Q: The target is an acetyltransferase from an unclassified Candidatus Micrarchaeota archaeon, and the chain shown may be one domain of it. The binder is a 63-residue minibinder. What does the binding site look like?
Target sequence: MTSIGKNQRVSASVSFQCKNLSIGDNCVIHDRVTFLGDEITIGDNVWIGQDAVLDGTGGLVIDDNVTIGIRACIFTHAGTKGFMLKKAPVKIGDYAWLMSGVTVNPGVKIGRDARVLNNALVTKDVDEASVASGAPAVVTGRVPEKERLSRVLKPQQS
Starting binder sequence: MRKLGLSEEFLDYLVEKLEHIAFMIGYDSYKDMSEEEVREALKKQGGFSEEVIDDVMDYIRNR

Structure prediction before any mutation:
Amino acid sequence: MTSIGKNQRVSASVSFQCKNLSIGDNCVIHDRVTFLGDEITIGDNVWIGQDAVLDGTGGLVIDDNVTIGIRACIFTHAGTKGFMLKKAPVKIGDYAWLMSGVTVNPGVKIGRDARVLNNALVTKDVDEASVASGAPAVVTGRVPEKERLSRVLKPQQS
Amino acid sequence: MRKLGLSEEFLDYLVEKLEHIAFMIGYDSYKDMSEEEVREALKKQGGFSEEVIDDVMDYIRNR
Repeated sequence: MTSIGKNQRVSASVSFQCKNLSIGDNCVIHDRVTFLGDEITIGDNVWIGQDAVLDGTGGLVIDDNVTIGIRACIFTHAGTKGFMLKKAPVKIGDYAWLMSGVTVNPGVKIGRDARVLNNALVTKDVDEASVASGAPAVVTGRVPEKERLSRVLKPQQS
Repeated sequence: MRKLGLSEEFLDYLVEKLEHIAFMIGYDSYKDMSEEEVREALKKQGGFSEEVIDDVMDYIRNR
């Protein structure tokens, strides 16, 4: 079942292949985004760039005010055909910013205001307000307070 | 130097957010909007403070 809130802009080219999908209010979902798997919950004011792939096979929760960049891939399962399928949920905390080309492995938690730089491969949790970069990603610093989205943005009310 | 001292990388991100806002309200780009419309969208839809809006507007004028 797909449930979508108010004041959305969802491209006609979005692929809905997820068994249970919930999307809150004021979201932007760009061209060719794919939702797949079993369970995806997306909060309010979430912005998802072109060609992103969001896998809910192991459960995916994206909190309010998250930005997901172009070609980002969030996986909640891993394995090969005929072998053990590993599922693990992913949670993306509010105001997190995943830049273009970011890949998130199953089981990762990304904290509030975290910033994941272009093309990073996230294999471990990213703490609140941390900057993570590289493949595999490592924490390289803290998001400056004046550049934290929770300080800069005020969520739109419908 | 801008009032808030925001990095160019972060200002590029804020311009990307502005493109998302423009798309949300029915434009192809913020470039199709008047400056007054851009400021209003940044405030109302984006939730930016006036200081952040001023820096974003200065940044896009000088690109």

A: Acetyltransferases move an acetyl group from acetyl-CoA onto another molecule. The site considered here is mostly loops. It offers two exposed tryptophans (W47, W97), a greasy patch (L149, V152, L153), positive charges (R9, R115, K146, R148, K154), a negative one (E147) and polar spots such as N26 and T67. Everything said here about structure and binding is a computer prediction, taken from how a model scores the interface, and not a measurement. For the starting binder, the model finds no placement it trusts, so the contacts of its residues are unknown.

Q: Take F10→R + V52→Y, in the binder's first and third helices. What happens?

A: Neither old residue has a known contact. The pair is expected to hurt, so the parent sequence stays as it was. The variant has no trusted placement either. R10 swaps a greasy ring for a charge, which may cost hydrophobic contact, but the two effects can't be separated.

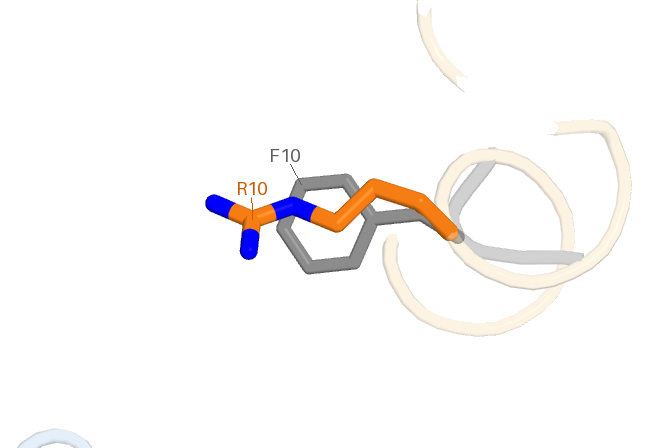
F10→R on the binder, old side chain gray and new one orange, with the old binder laid onto the new pose and no target residue close enough to be drawn. The close-ups each come from a single predicted structure, whose polar contacts are dashed; the description keeps to bonds found in a majority of the models.

Q: Next, H20→Q + Q45→R, in the first and second helices?

A: With the parent sequence still unplaced, the old contacts are unknown. This variant is expected to make no real difference, and it isn't carried forward. No reliable contacts appear, so there is nothing to explain it with.

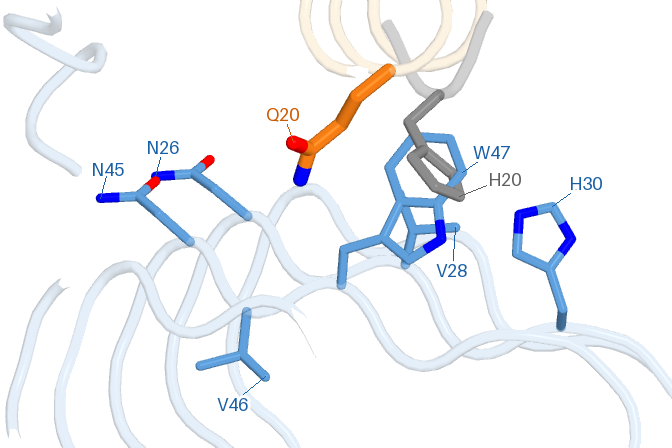
H20→Q, with target residues N26, V28, H30, N45, V46 and W47.

Q: And H20→Q alone?

A: H20 still has no contact that can be named. The substitution is expected to be neutral, and the parent sequence is kept. Q20 can't be placed with confidence, so its role here stays open.

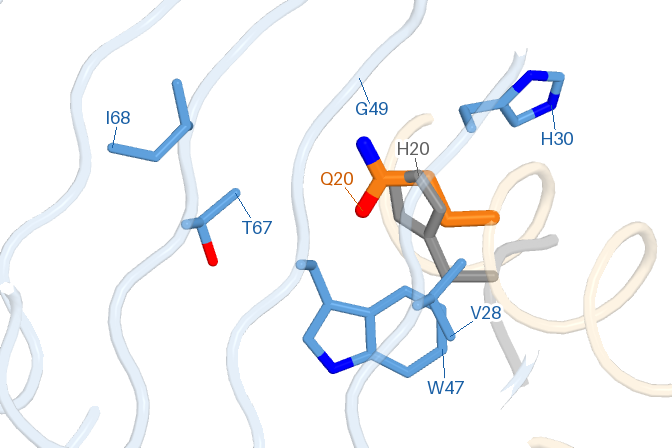
H20→Q, with target residues V28, H30, W47, G49, T67 and I68.

Q: What about M24→N + Q45→R, near the ends of the first and second helices?

A: Neither old residue has a known partner. Little change is expected, and the parent sequence stands. The new side chains, one polar and one charged, have no dependable contacts to interpret.

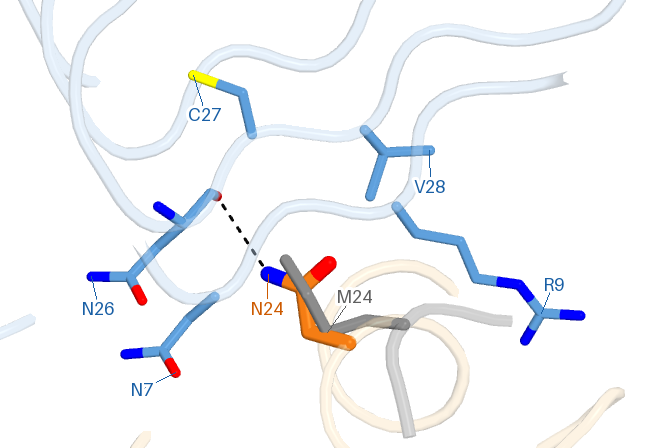
M24→N, with target residues N7, R9, N26, C27 and V28.

Q: M24→Q + F48→L, the second of these in the loop after helix two?

A: Again the old contacts are undefined. The variant is expected to perform about as the parent sequence does, which remains in place. Without a trusted placement, this says little about either position.

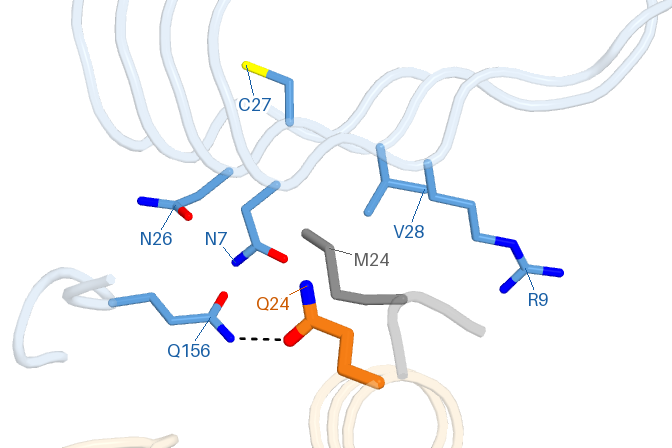
M24→Q, with target residues N7, R9, N26, C27, V28 and Q156.

Q: S7→K + F10→Y, where S7 sits in the loop just before the first helix?

A: No old contacts are known. Together the substitutions are expected to hurt, and the parent sequence is unchanged. The variant is still unplaced. Y10 keeps the ring but adds a polar group, and K7 adds charge; either could be responsible.

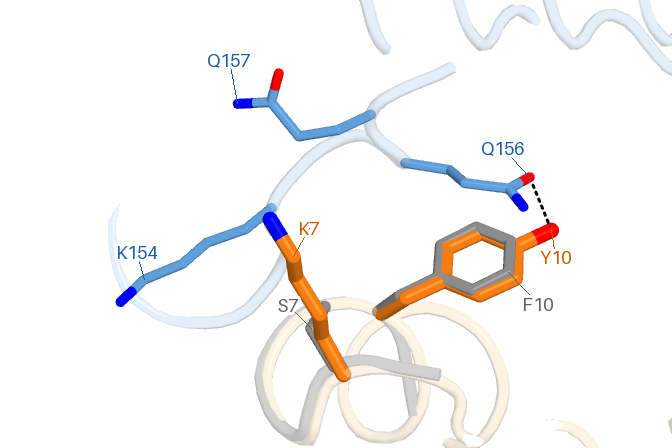
S7→K and F10→Y, with the old binder laid onto the new pose and target residues K154, Q156 and Q157.

Q: Y13→W + G46→E, in the first and second helices?

A: The old residues' contacts are unknown. This pair too is expected to hurt, so it is dropped. No trusted placement emerges, and the blame can't be divided between a bulkier ring at 13 and a charged side chain at 46.

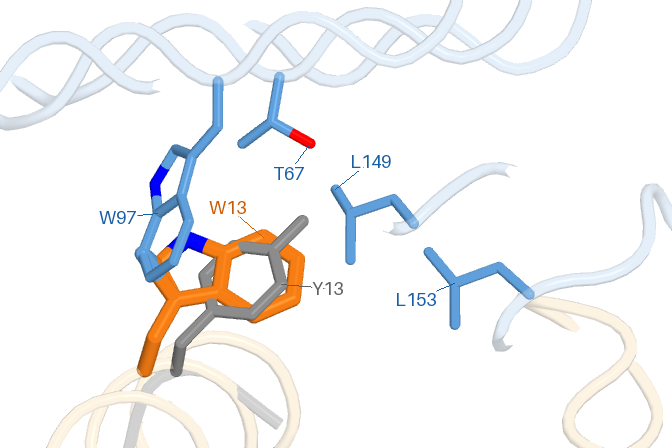
Y13→W, with target residues T67, W97, L149 and L153.

Q: Y13→I + M24→N, both in the first helix?

A: Neither Y13 nor M24 has a known contact beforehand. The pair is expected to help greatly, and it becomes the parent sequence. The model now trusts a placement: I13 packs against W97 and R115, and N24 against V28. A compact greasy side chain probably suits W97, though this variant doesn't show how much each substitution contributes.

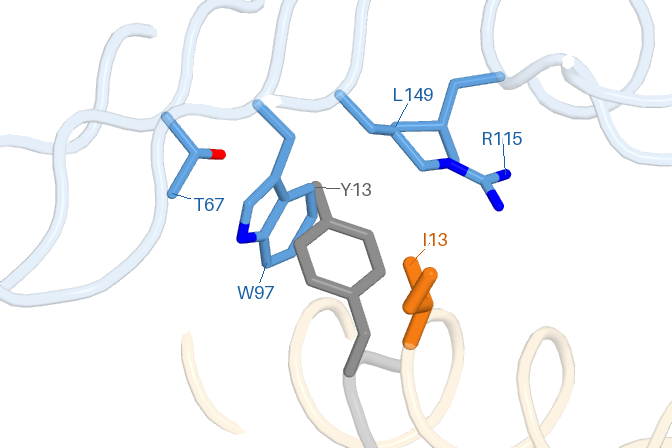
Y13→I, with target residues T67, W97, R115 and L149.

Q: S7→H on this new parent sequence?

A: S7 forms hydrogen bonds to E147 through both its backbone and its side chain. The substitution is expected to hurt, and S7 is kept. H7 retains both bonds and also packs against E147. Elsewhere L4, I13 and K17 gain contacts with K146, L149 and W97, while F10 loses R115. That tally doesn't explain the loss.

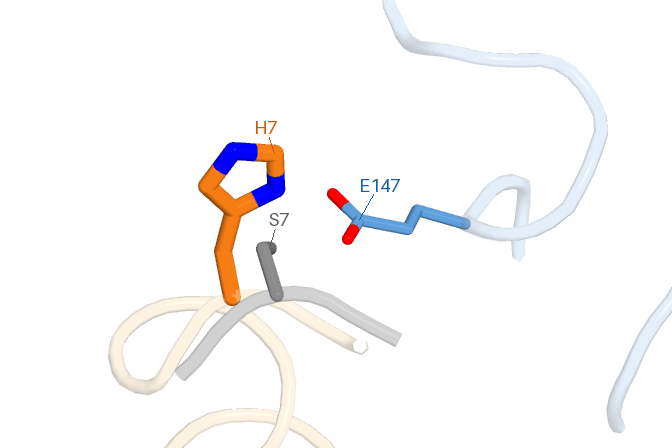
S7→H, with target residue E147.

Q: L6→F, in the same loop?

A: L6 rests against K146. This single substitution is expected to help a great deal, and F6 joins the parent sequence. Oddly, F6 only grazes K146, E147 and V152, and F10 loses its contact with R115. The contacts listed don't account for so large a gain.

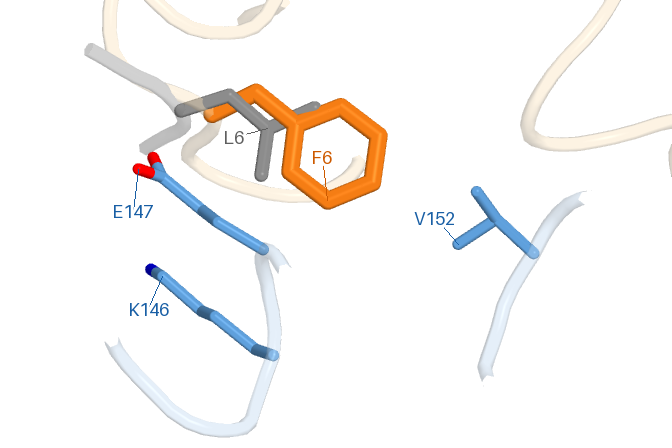
L6→F, with target residues K146, E147 and V152.

Q: S49→L, in the loop between helices two and three?

A: S49 has no lasting contact with the target. The substitution is expected to hurt badly, so S49 stays. Yet L49 packs against V152 and forms a backbone-to-backbone hydrogen bond with it. Added greasy contact is evidently no guarantee of a gain, and the contacts leave the cause unexplained.

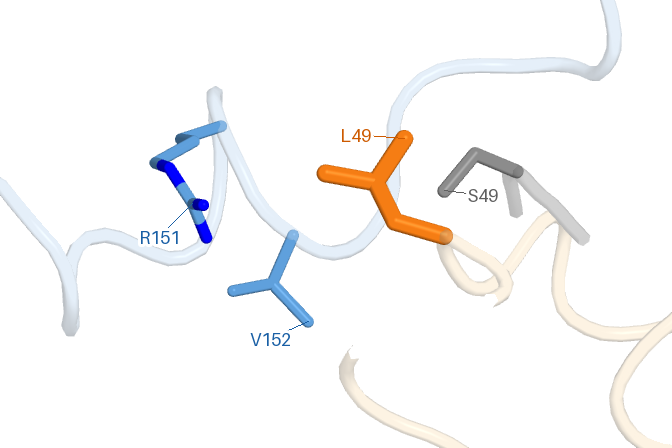
S49→L, with target residues R151 and V152.

Q: F6→L + H20→Q?

A: F6 grazes K146, E147 and V152, while H20 packs against both W47 and W97. The variant is expected to be much worse, and the parent sequence holds. L6 grazes only K146 and E147; Q20 keeps W47, loses W97 and gains a hydrogen bond to T67. Losing the ring at position 6 is a likely cause, since gaining it alone is expected to help, but this pair doesn't prove it.

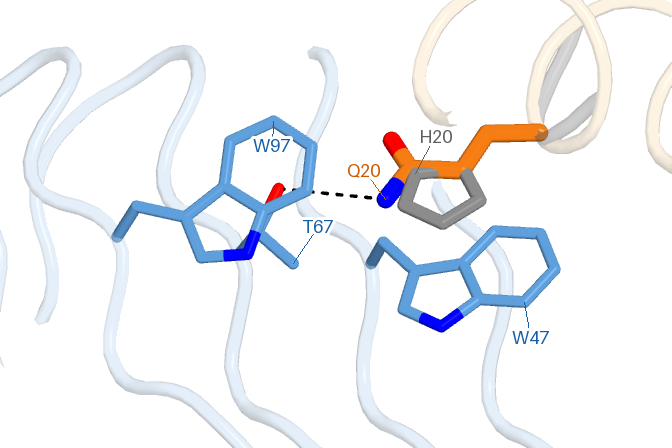
H20→Q, with target residues W47, T67 and W97.

Q: K43→R, in the second helix?

A: K43 has no lasting contact with the target. The substitution is expected to change almost nothing, and K43 remains. R43 finds no lasting contact either, and the positive charge is the same, so a neutral result makes sense.

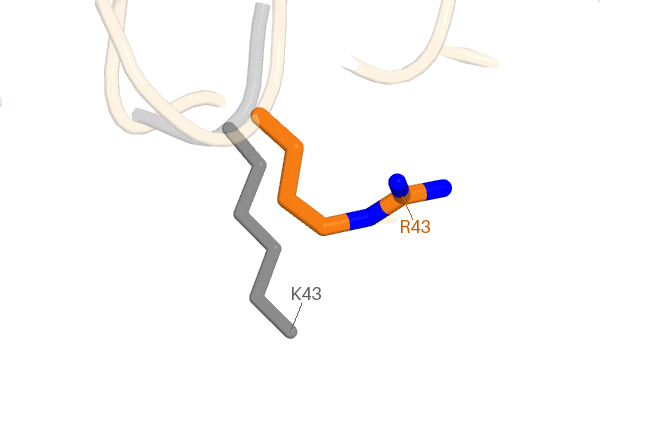
K43→R, with no target residue close enough to be drawn.

Q: I13→Y?

A: I13 packs against W97 and R115. Putting tyrosine back is expected to hurt severely, so I13 stays. Y13 still meets W97 and now L149, but it loses R115, and both E16 and H20 lose their contact with W97. The larger side chain probably crowds its neighbors at the tryptophan.

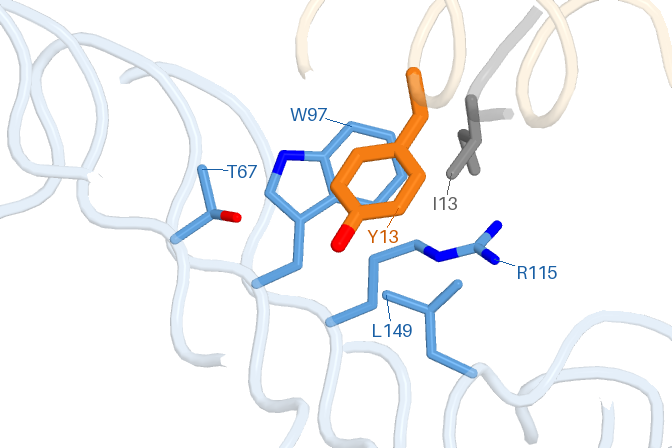
I13→Y, with target residues T67, W97, R115 and L149.

Q: H20→Q + Q45→R, now on this parent sequence?

A: H20 packs against W47 and W97, and Q45 only brushes P155. This time the pair is expected to help, and both substitutions enter the parent sequence. Q20 keeps W47 and forms a hydrogen bond to T67, giving up W97. R45 forms one to N26, and the backbone of Y27 gains one to R9. The new polar contacts may explain the gain, but the share of each substitution is unknown.

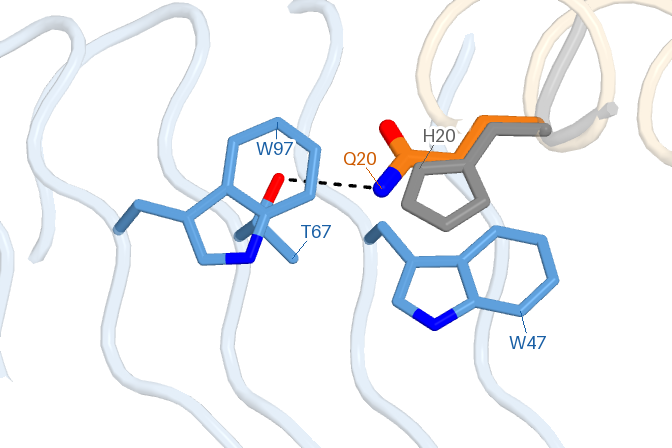
H20→Q, with target residues W47, T67 and W97.

Q: S7→V + D28→P, the second in the loop after the first helix?

A: S7 holds E147 by backbone and side-chain hydrogen bonds, while D28 lightly touches R9. The pair is expected to hurt badly and is not kept. V7 retains only the backbone bond, as its side chain can't hydrogen-bond. P28 has no lasting contact, and the Y27 backbone loses its bond to R9, although F6 now packs against E147. Lost polar contacts are a plausible cause, from either site or both.

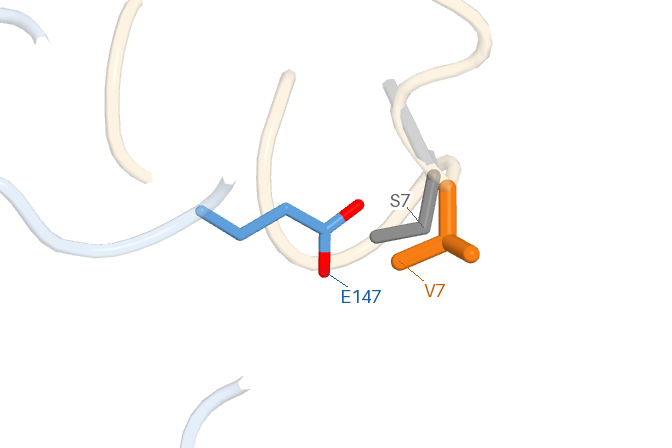
S7→V, with target residue E147.

Q: L14→A + G46→E, in the first and second helices?

A: L14 grazes L149 and V152, and G46 shares a backbone-to-backbone hydrogen bond with K154. The variant is expected to hurt badly, and the parent sequence stands. The model no longer trusts any placement, so there are no new contacts to compare. A14 offers less greasy surface and E46 adds bulk and charge, but their effects are not separated.

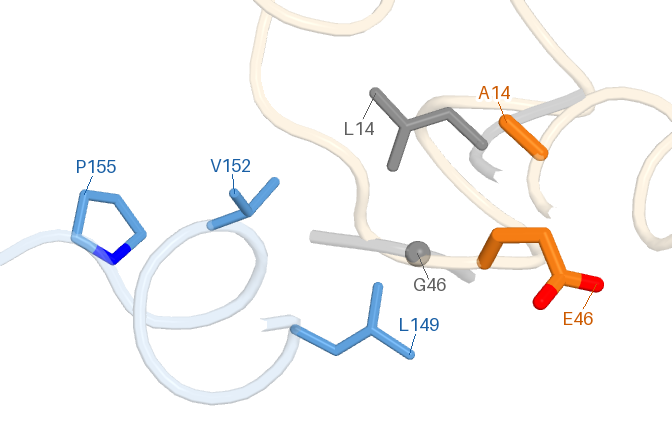
L14→A and G46→E, with target residues L149, V152 and P155.

Q: Which sequence is the best overall, and how does it sit on the target?

A: It is the starting binder with L6→F, Y13→I, H20→Q, M24→N and Q45→R. It is expected to be far better than the start, with a placement the model trusts. In that model, F10 packs against E147, L149 and V152, and I13 against W97, R115 and L149. E16 and K17 also line W97. F23 packs against R9, V28, H30 and W47, while the N24 side chain hydrogen-bonds to the backbone of N7 and C27.
Best binder sequence: MRKLGFSEEFLDILVEKLEQIAFNIGYDSYKDMSEEEVREALKKRGGFSEEVIDDVMDYIRNR

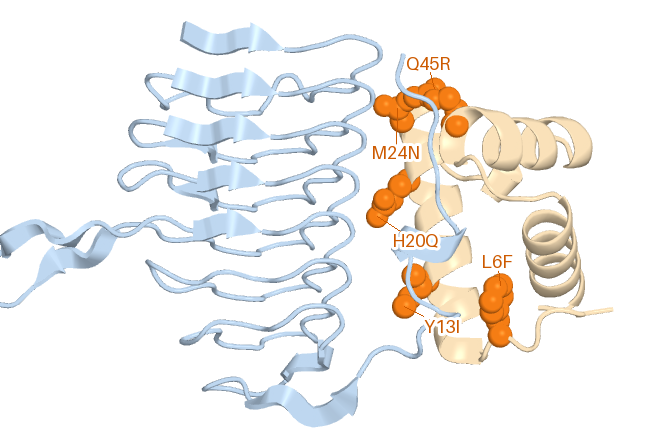
The whole final complex, target pale blue and binder pale orange, with the side chains that differ from the start as orange spheres.

Q: So what does this target want from a binder?

A: The predictions favor a first helix that covers the tryptophans and the greasy patch. Position 13 wants a compact greasy side chain: isoleucine does well, and tyrosine alone in its place is expected to hurt badly. Position 10 seems to want phenylalanine, though both alternatives came with a second substitution. Phenylalanine is favored at 6, for reasons the contacts don't show.

Around that core, polar side chains fit: serine at 7 facing E147, glutamine at 20 near W47 and T67, asparagine at 24 by N7 and C27, and arginine at 45 by N26. The evidence for 20, 24 and 45 comes from combined substitutions, and each looked neutral in combinations tried on the unplaced starting binder.

What to avoid is histidine at 7, leucine at 49 and, more tentatively, glutamate at 46, which was expected to hurt in both pairs that included it. Extra contact alone is a poor guide: leucine at 49 gains some and is still expected to be much worse.